Nanobody variants against the B5 domain of phenylalanine--tRNA ligase

The target is the B5 domain of the phenylalanine--tRNA ligase beta subunit from Anaeromyxobacter dehalogenans.

Target sequence: VASPEVRMRWDRPAQVLGMPVSREDARRILLSLGFEERASDGDAVSFGVPSWRVDVSIEEDLVEEIVRTLGYDAIPE

Starting nanobody, numbered sequentially along the chain: EVQLLESGGGEVQPGGSLRLSCAASGFTLSEYNMSWYRQAPGKQREWVSTIMPNGRTFYAESVKGRFTISRDNAKNTLYLQMSSLRAEDTAVYYCAKGRFRLSELRLALGDFFYWGQGTLVTVKP

Computed backbone of the complex, before any changes:
């Protein structure tokens, strides 16, 4: 069974946070949480959702993971 | 109902300091990401600094070590302490309320992004 995918616009995290979020940081955070980068079309990217994350199904769920990581924990370089 | 009113701008010599204030009403400032942006004449608005509900702060590389964002939750007021000012810091500075709102049960998106009217900072050449 193919893993579910969720499409996220690259500029959505910044719009929600009111501060810049680079594609590199967003990618790094989601990869560290077990998501898998799939297709991208320049403005957006699809991520494969790990099987244990039944709570992630829409763009806002990915944005929330990024925002939570930035808002609660420091991200090492 | 949401209002953001910036103040504290003015003229300053290079190397000088200013503290900007942003009085917020219509919402609880500490529940949202709060940011400072600036816009120099003829340029696009650029991000300066953000403070998150949990108190974490972030800064643009161009201002790190010179600017400090802070807030006074009892006064519902956001601050930007600027020091070691340079001519390139000349801009209208805007206070901004993000859409993000933290809740105890899960993170929730806020309602709207808002800007203040801005306060002019001029650093003399």
């Amino acid at each position: 069974v193919a893993s579910p995918e969720v499409r996220m616009r690259w500029d959505r995290p910044a719009q929600v946070l009111g501060m810049p979020v680079s594609r590199e940081d967003a990618r790094r955070i989601l990869l560290s949480l077990g998501f898998e980068e799939r297709a991208s079309d320049g403005d957006a990217v699809s991520f494969g959702v790990p099987s244990w994350r039944v709570d992630v199904s829409i763009e806002e769920d990915l944005v929330e993971e990024i925002v939570r990581t930035l808002g609660y924990d420091a991200i090492p370089e | 109902e949401v209002q953001l009113l910036e103040s504290g701008g003015g003229e300053v010599q290079p190397g000088g300091s200013l503290r900007l204030s942003c009085a917020a009403s219509g919402f609880t400032l500490s529940e949202y990401n709060m940011s400072w942006y600036r816009q120099a004449p003829g340029k696009q608005r650029e991000w300066v600094s953000t403070i998150m509900p949990n108190g974490r702060t972030f800064y643009a590389e161009s201002v790190k070590g010179r600017f400090t964002i802070s807030r006074d939750n009892a006064k519902n007021t956001l601050y930007l302490q600027m020091s070691s000012l340079r001519a390139e810091d000349t801009a209208v500075y805007y206070c901004a309320k993000g859409r993000f709102r933290l809740s105890e049960l899960r993170l929730a998106l806020g309602d709207f992004f808002y800007w203040g009217q801005g306060t002019l900072v001029t650093v003399k050449p």

All structures and binding outcomes here are computed predictions, with no affinity measurements behind them.

1. What does G98->I, in the binder's CDR3, do to the starting design?

Prediction: The modelled interaction gets weaker. Neither design can be placed reliably on the target, so contacts cannot explain the difference. The starting design remains the template, meaning the best design so far, on which each variant is built.

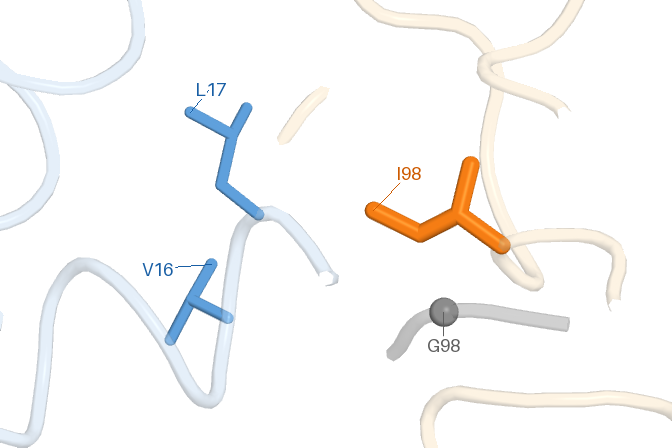
G98->I near target V16 and L17, with the old side chain in gray, the new one in orange and target residues in blue. The close-ups each come from a single predicted structure, whose polar contacts are dashed; a bond that most other predictions lack is treated as absent in the text.

2. How does N54->G + F112->Y, spanning CDR2 and CDR3, compare with the template?

Prediction: It is slightly favored by the calculation. The binder now has a credible placement, in which G54 grazes target G71 and Y112 makes no lasting target contact. Neither mutation can be credited alone, and both enter the template.

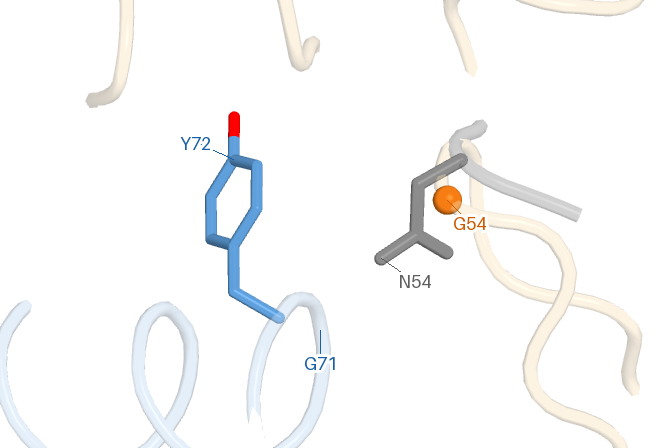
N54->G beside target G71 and Y72.

3. What follows from N33->V + F113->H, in CDR1 and CDR3?

Prediction: Modelled binding is about the same. Valine gives up the hydrogen bond from binder N33 to the backbone of target L17. Histidine trades F113's packing against target L17 and G18 for a hydrogen bond to the backbone of target Q15, and binder R56 gains a salt bridge with target D73. Gains and losses may cancel, and neither mutation is kept.

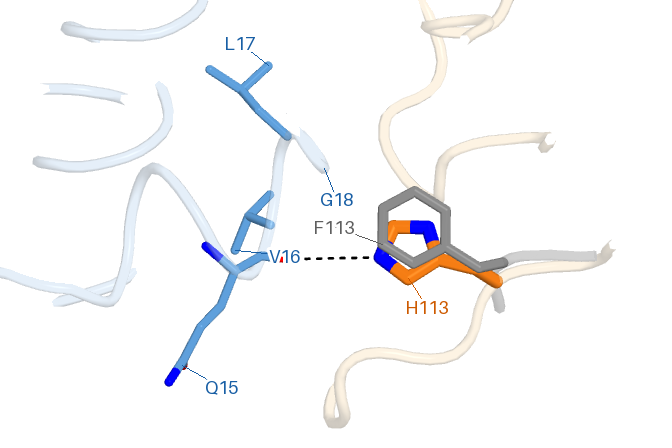
F113->H with target Q15, V16, L17 and G18.

4. How does G54->Q, in CDR2, affect the interaction?

Prediction: This variant is predicted to bind better. Where glycine only brushes target G71, glutamine rests against target G71 and Y72 and hydrogen-bonds to the backbone of target R68. Binder R56 also settles against G71. A flexible side chain ending in an amide plausibly has the reach to engage backbone at this helix end. Q54 joins the template.

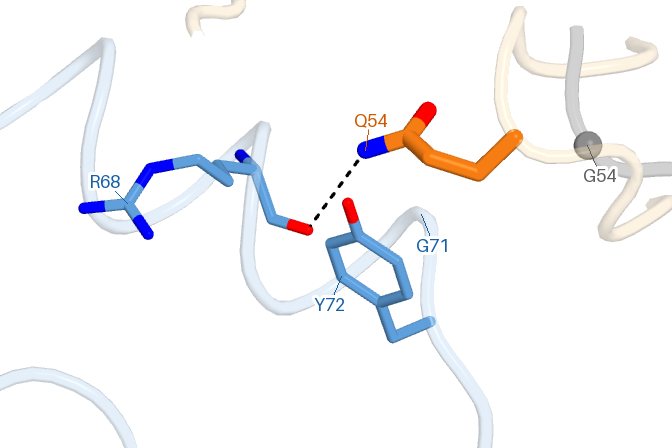
G54->Q with target R68, G71 and Y72.

5. What happens with N33->V alone, in CDR1?

Prediction: The calculation shows essentially no change. Valine still lies against target L17, but its side chain cannot hydrogen-bond to the backbone there. New contacts, including binder M52 with target L70 and binder L105 with target E64, may compensate. The template keeps N33.

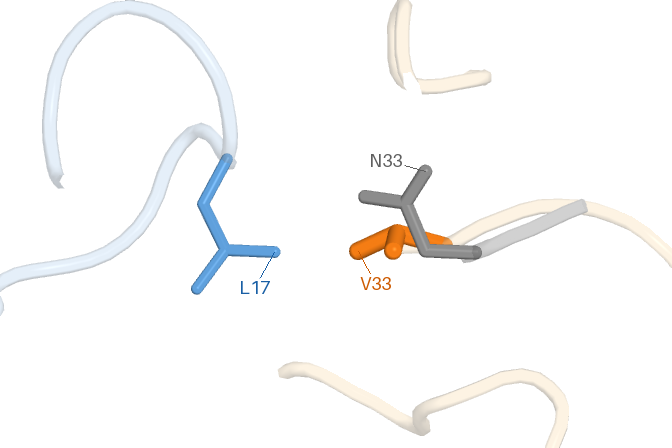
N33->V beside target L17.

6. How does the CDR2 pair Q54->G + R56->V fare?

Prediction: The pair is predicted to impair binding. Glycine loses the hydrogen bond to the backbone of target R68. Valine contacts target G71 and Y72 but lacks arginine's bonds to the backbone of target L70 and Y72. Losing these polar links is a likely cause, though each mutation's share is unclear. The template stands.

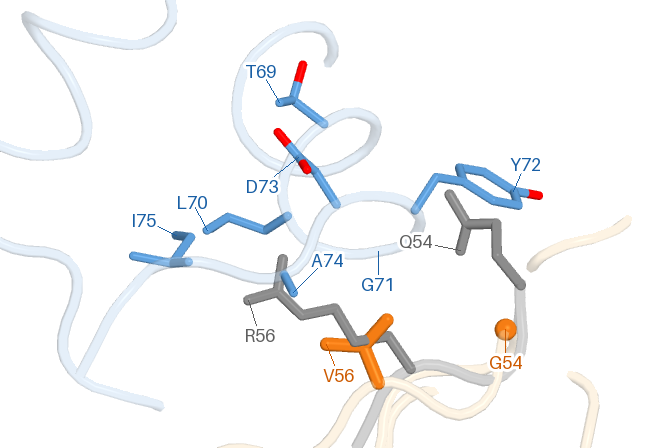
Q54->G + R56->V along the target stretch from T69 to I75.

7. What is the effect of G98->L, in CDR3?

Prediction: The modelled interaction gets much weaker. Binder G98 has no persistent target contact, yet with leucine the nanobody no longer finds a dependable placement. Glycine may provide space or a backbone shape that CDR3 needs, and it stays.

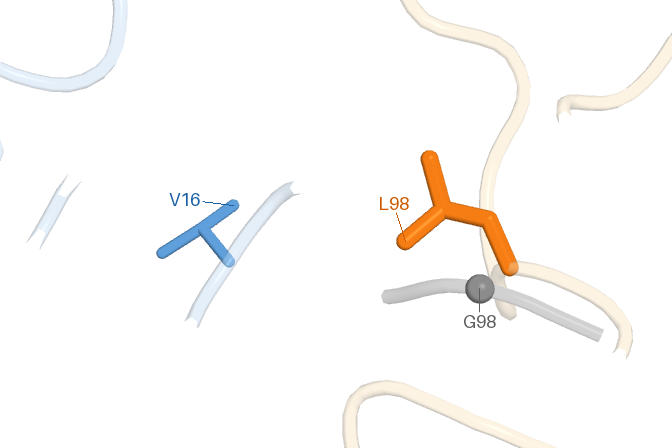
G98->L near target V16.

8. How does the template respond to R56->Q + F100->R, in CDR2 and CDR3?

Prediction: The calculation strongly disfavors this variant. In the template, R56 hydrogen-bonds to the backbone of target L70 and Y72, and F100 leans on target V67. The variant's placement is too uncertain to assign contacts. A charge facing nonpolar V67 could be costly, but neither mutation is isolated, and both are dropped.

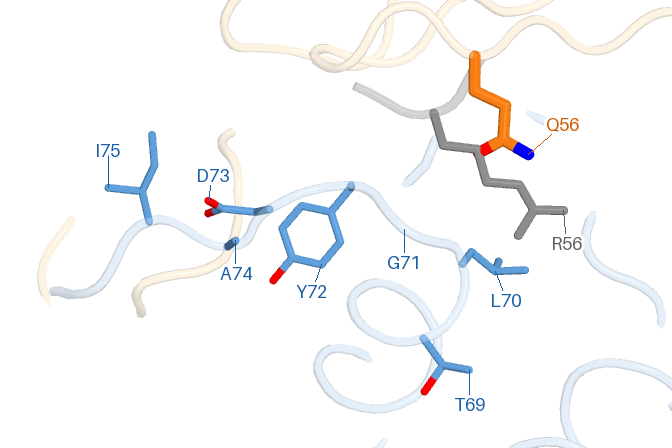
R56->Q alongside target residues T69 through I75.

9. What comes of N33->Y + F100->W, in CDR1 and CDR3?

Prediction: Binding is predicted to be worse. Tyrosine contacts target L17 and V67, with its hydrogen bond going to the backbone of V67 instead of L17. Tryptophan leaves V67 for target V16, E60 and E64, hydrogen-bonding to the last. The larger rings find new partners but perhaps fit less comfortably. The template is unchanged.

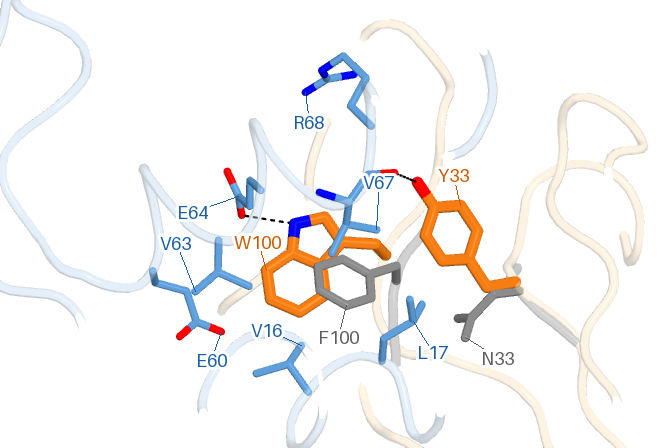
N33->Y + F100->W among target residues including V16, L17, E60, E64 and V67.

10. Where does L109->I, in CDR3, stand against the template?

Prediction: The mutation is predicted to improve binding. Neither side chain holds a target contact, so there is no direct explanation. Binder F113 does regain its contact with target L17, suggesting that branching closer to the backbone may adjust the loop's shape. I109 is carried forward.

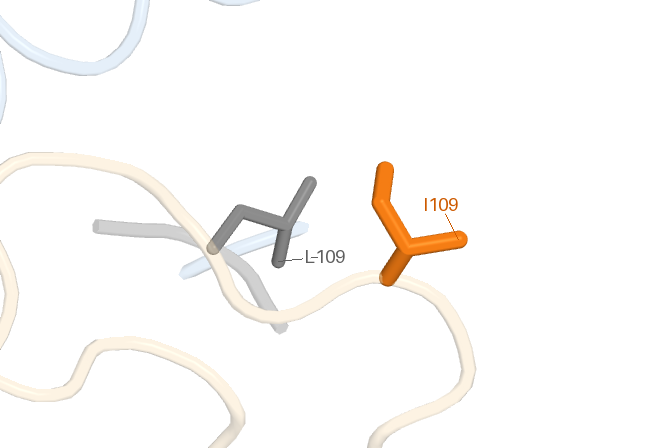
L109->I, with the old binder overlaid on the new placement and no target residue near enough to draw.

11. What does G98->L do with I109 in the template?

Prediction: It is heavily disfavored by the calculation. Leucine only skims target V16, and the binder shifts. Framework residues Y37 and W47 gain packing against target G18, while binder N33 loses both its hydrogen bond and its packing with target L17. Bulk at position 98 seems to disturb how neighboring loops meet the target, and G98 is retained.

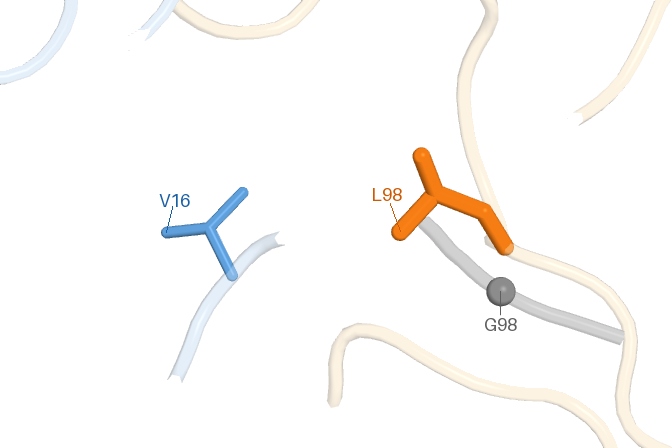
G98->L shown with target V16.

12. How does Q54->Y, in CDR2, compare?

Prediction: The modelled interaction weakens. Tyrosine lies against target Y72 and hydrogen-bonds to it, but gives up glutamine's bond to the backbone of target R68 and its contact with G71. Binder M52 and F58 also lose their respective contacts with target V67 and L70. The slimmer amide appears to suit this site better, and Q54 stays.

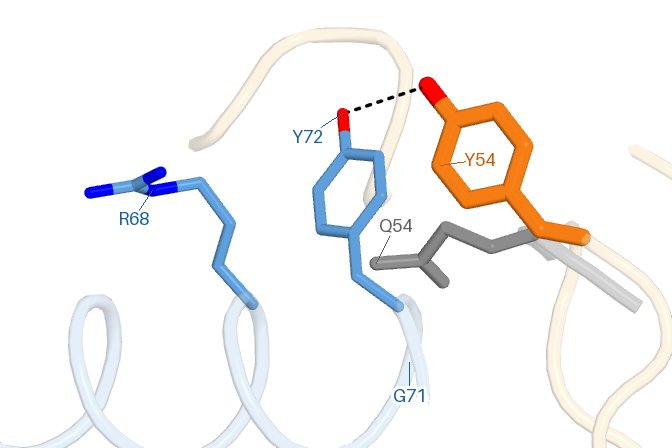
Q54->Y with target R68, G71 and Y72.

13. What results from R56->S + G98->L, in CDR2 and CDR3?

Prediction: This variant is predicted to bind worse. Serine hydrogen-bonds to the backbone of target G71, whereas arginine bonds to that of L70. The binder shifts, and its N33 parts from target L17. The resemblance to variant 11 points to leucine as a cause, while serine's own effect is unresolved. Neither is adopted.

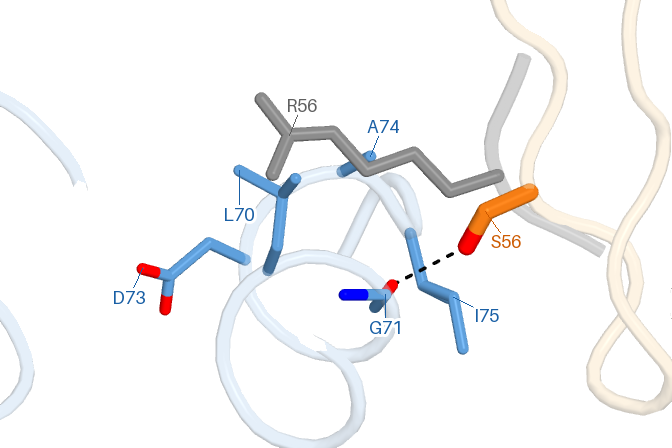
R56->S with target L70, G71, D73, A74 and I75.

14. How does T50->K + Q54->T, both in CDR2, affect the interaction?

Prediction: Computed binding is far weaker, and the binder has no reliable placement. In the template, T50 sits against target M19 and Q54 reaches the backbone of target R68. Lysine may be too long and charged for the first site, and threonine too short for the second, but their effects cannot be separated. The template stands.

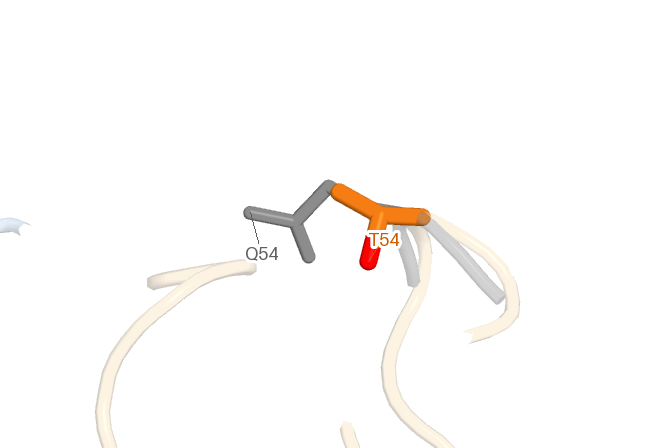
Q54->T, with the old binder superimposed on the new placement and no target residue within drawing range.

15. What does N33->V do in the template carrying I109?

Prediction: It is probably disfavored by the calculation. Valine again touches target L17 without the hydrogen bond. This time binder M52 also loses target L17 and V67, and binder Q54 loses its bond to target R68. Tolerance of valine may therefore depend on the surrounding loops. N33 is kept.

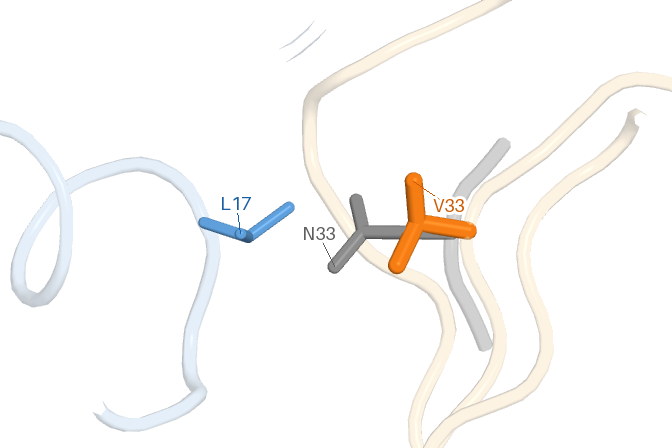
N33->V next to target L17.

16. What is the outcome of M52->W, in CDR2?

Prediction: The mutation is predicted to impair binding severely. Methionine nestles among target L17, V67 and G71, whereas the tryptophan variant cannot be positioned with confidence. A rigid double ring is probably too large for a space that a flexible chain fills. M52 remains.

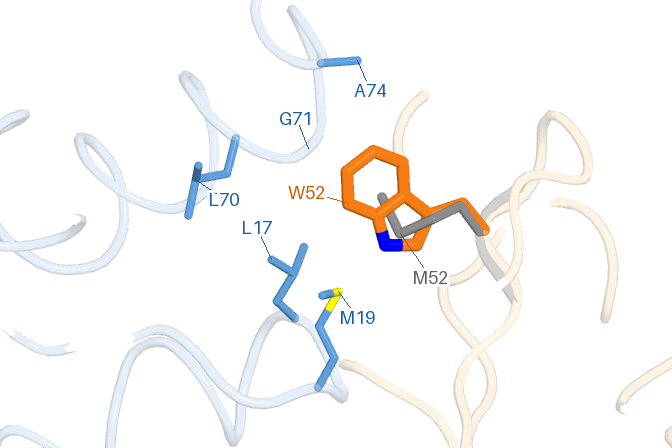
M52->W near target L17, M19, L70, G71 and A74, with the old binder overlaid on the new placement.

17. How does N33->L, in CDR1, fare?

Prediction: The modelled interaction gets far weaker. Leucine contacts target L17 and Y72 but makes no hydrogen bond, and the binder moves. Its M52 leaves target L17 and V67 for Y72, and its Q54 bonds to the backbone of target G71 instead of R68. Valine also lacks the hydrogen bond at much less cost, so leucine's size or shape is the likelier problem. The template keeps N33.

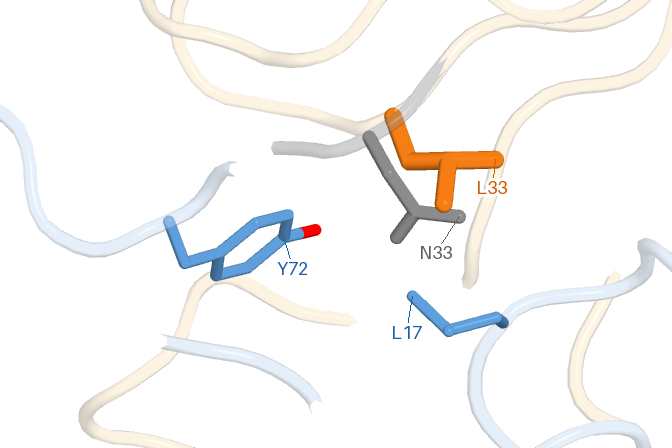
N33->L with target L17 and Y72.

The best design overall is variant 10, which differs from the start by N54->Q + L109->I + F112->Y. It is predicted to bind far better than the start, and its interface is modelled with moderate confidence.

Final sequence: EVQLLESGGGEVQPGGSLRLSCAASGFTLSEYNMSWYRQAPGKQREWVSTIMPQGRTFYAESVKGRFTISRDNAKNTLYLQMSSLRAEDTAVYYCAKGRFRLSELRLAIGDYFYWGQGTLVTVKP

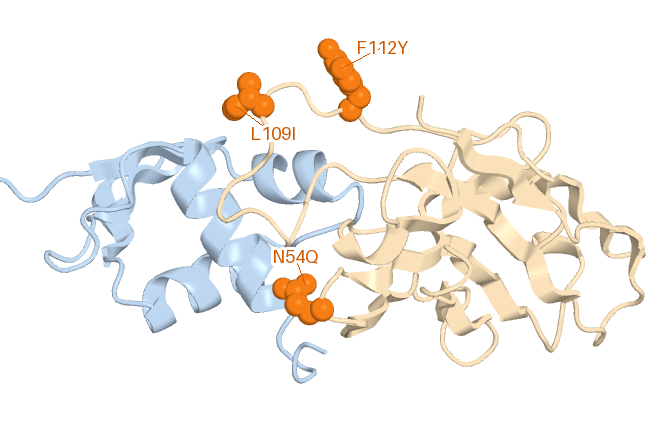
The whole final complex, with the target in pale blue, the binder in pale orange and side chains that differ from the start as orange spheres.

Against this target, the predictions favor a binder that covers nonpolar side chains and hydrogen-bonds to the backbone around them. Binder M52 and F100 meet target L17 and V67, with binder F113 adding cover over L17. Binder W47, T50 and F58 gather around target M19. Flexible methionine is favored over tryptophan at position 52, while the evidence for a small residue at 50 and phenylalanine at 100 comes only from paired mutations.

Among the binder's polar positions, glutamine is favored at 54, where it reaches the backbone of target R68. Binder N33, Y37 and R56 bond to the backbone of target L17, G18 and L70, respectively, and binder R106 forms a salt bridge with target E64. Position 33 appears to need a compact side chain, with asparagine the safest choice. Away from direct contact, the calculation prefers glycine at 98 and isoleucine at 109.

The predictions argue against bulky residues at binder positions 33 and 98, large rings at 52 and 54, and, less certainly, positive charges at 50 and 100. They favor preserving the fit around target L17 and the stretch from V67 to Y72 over adding contacts that displace it.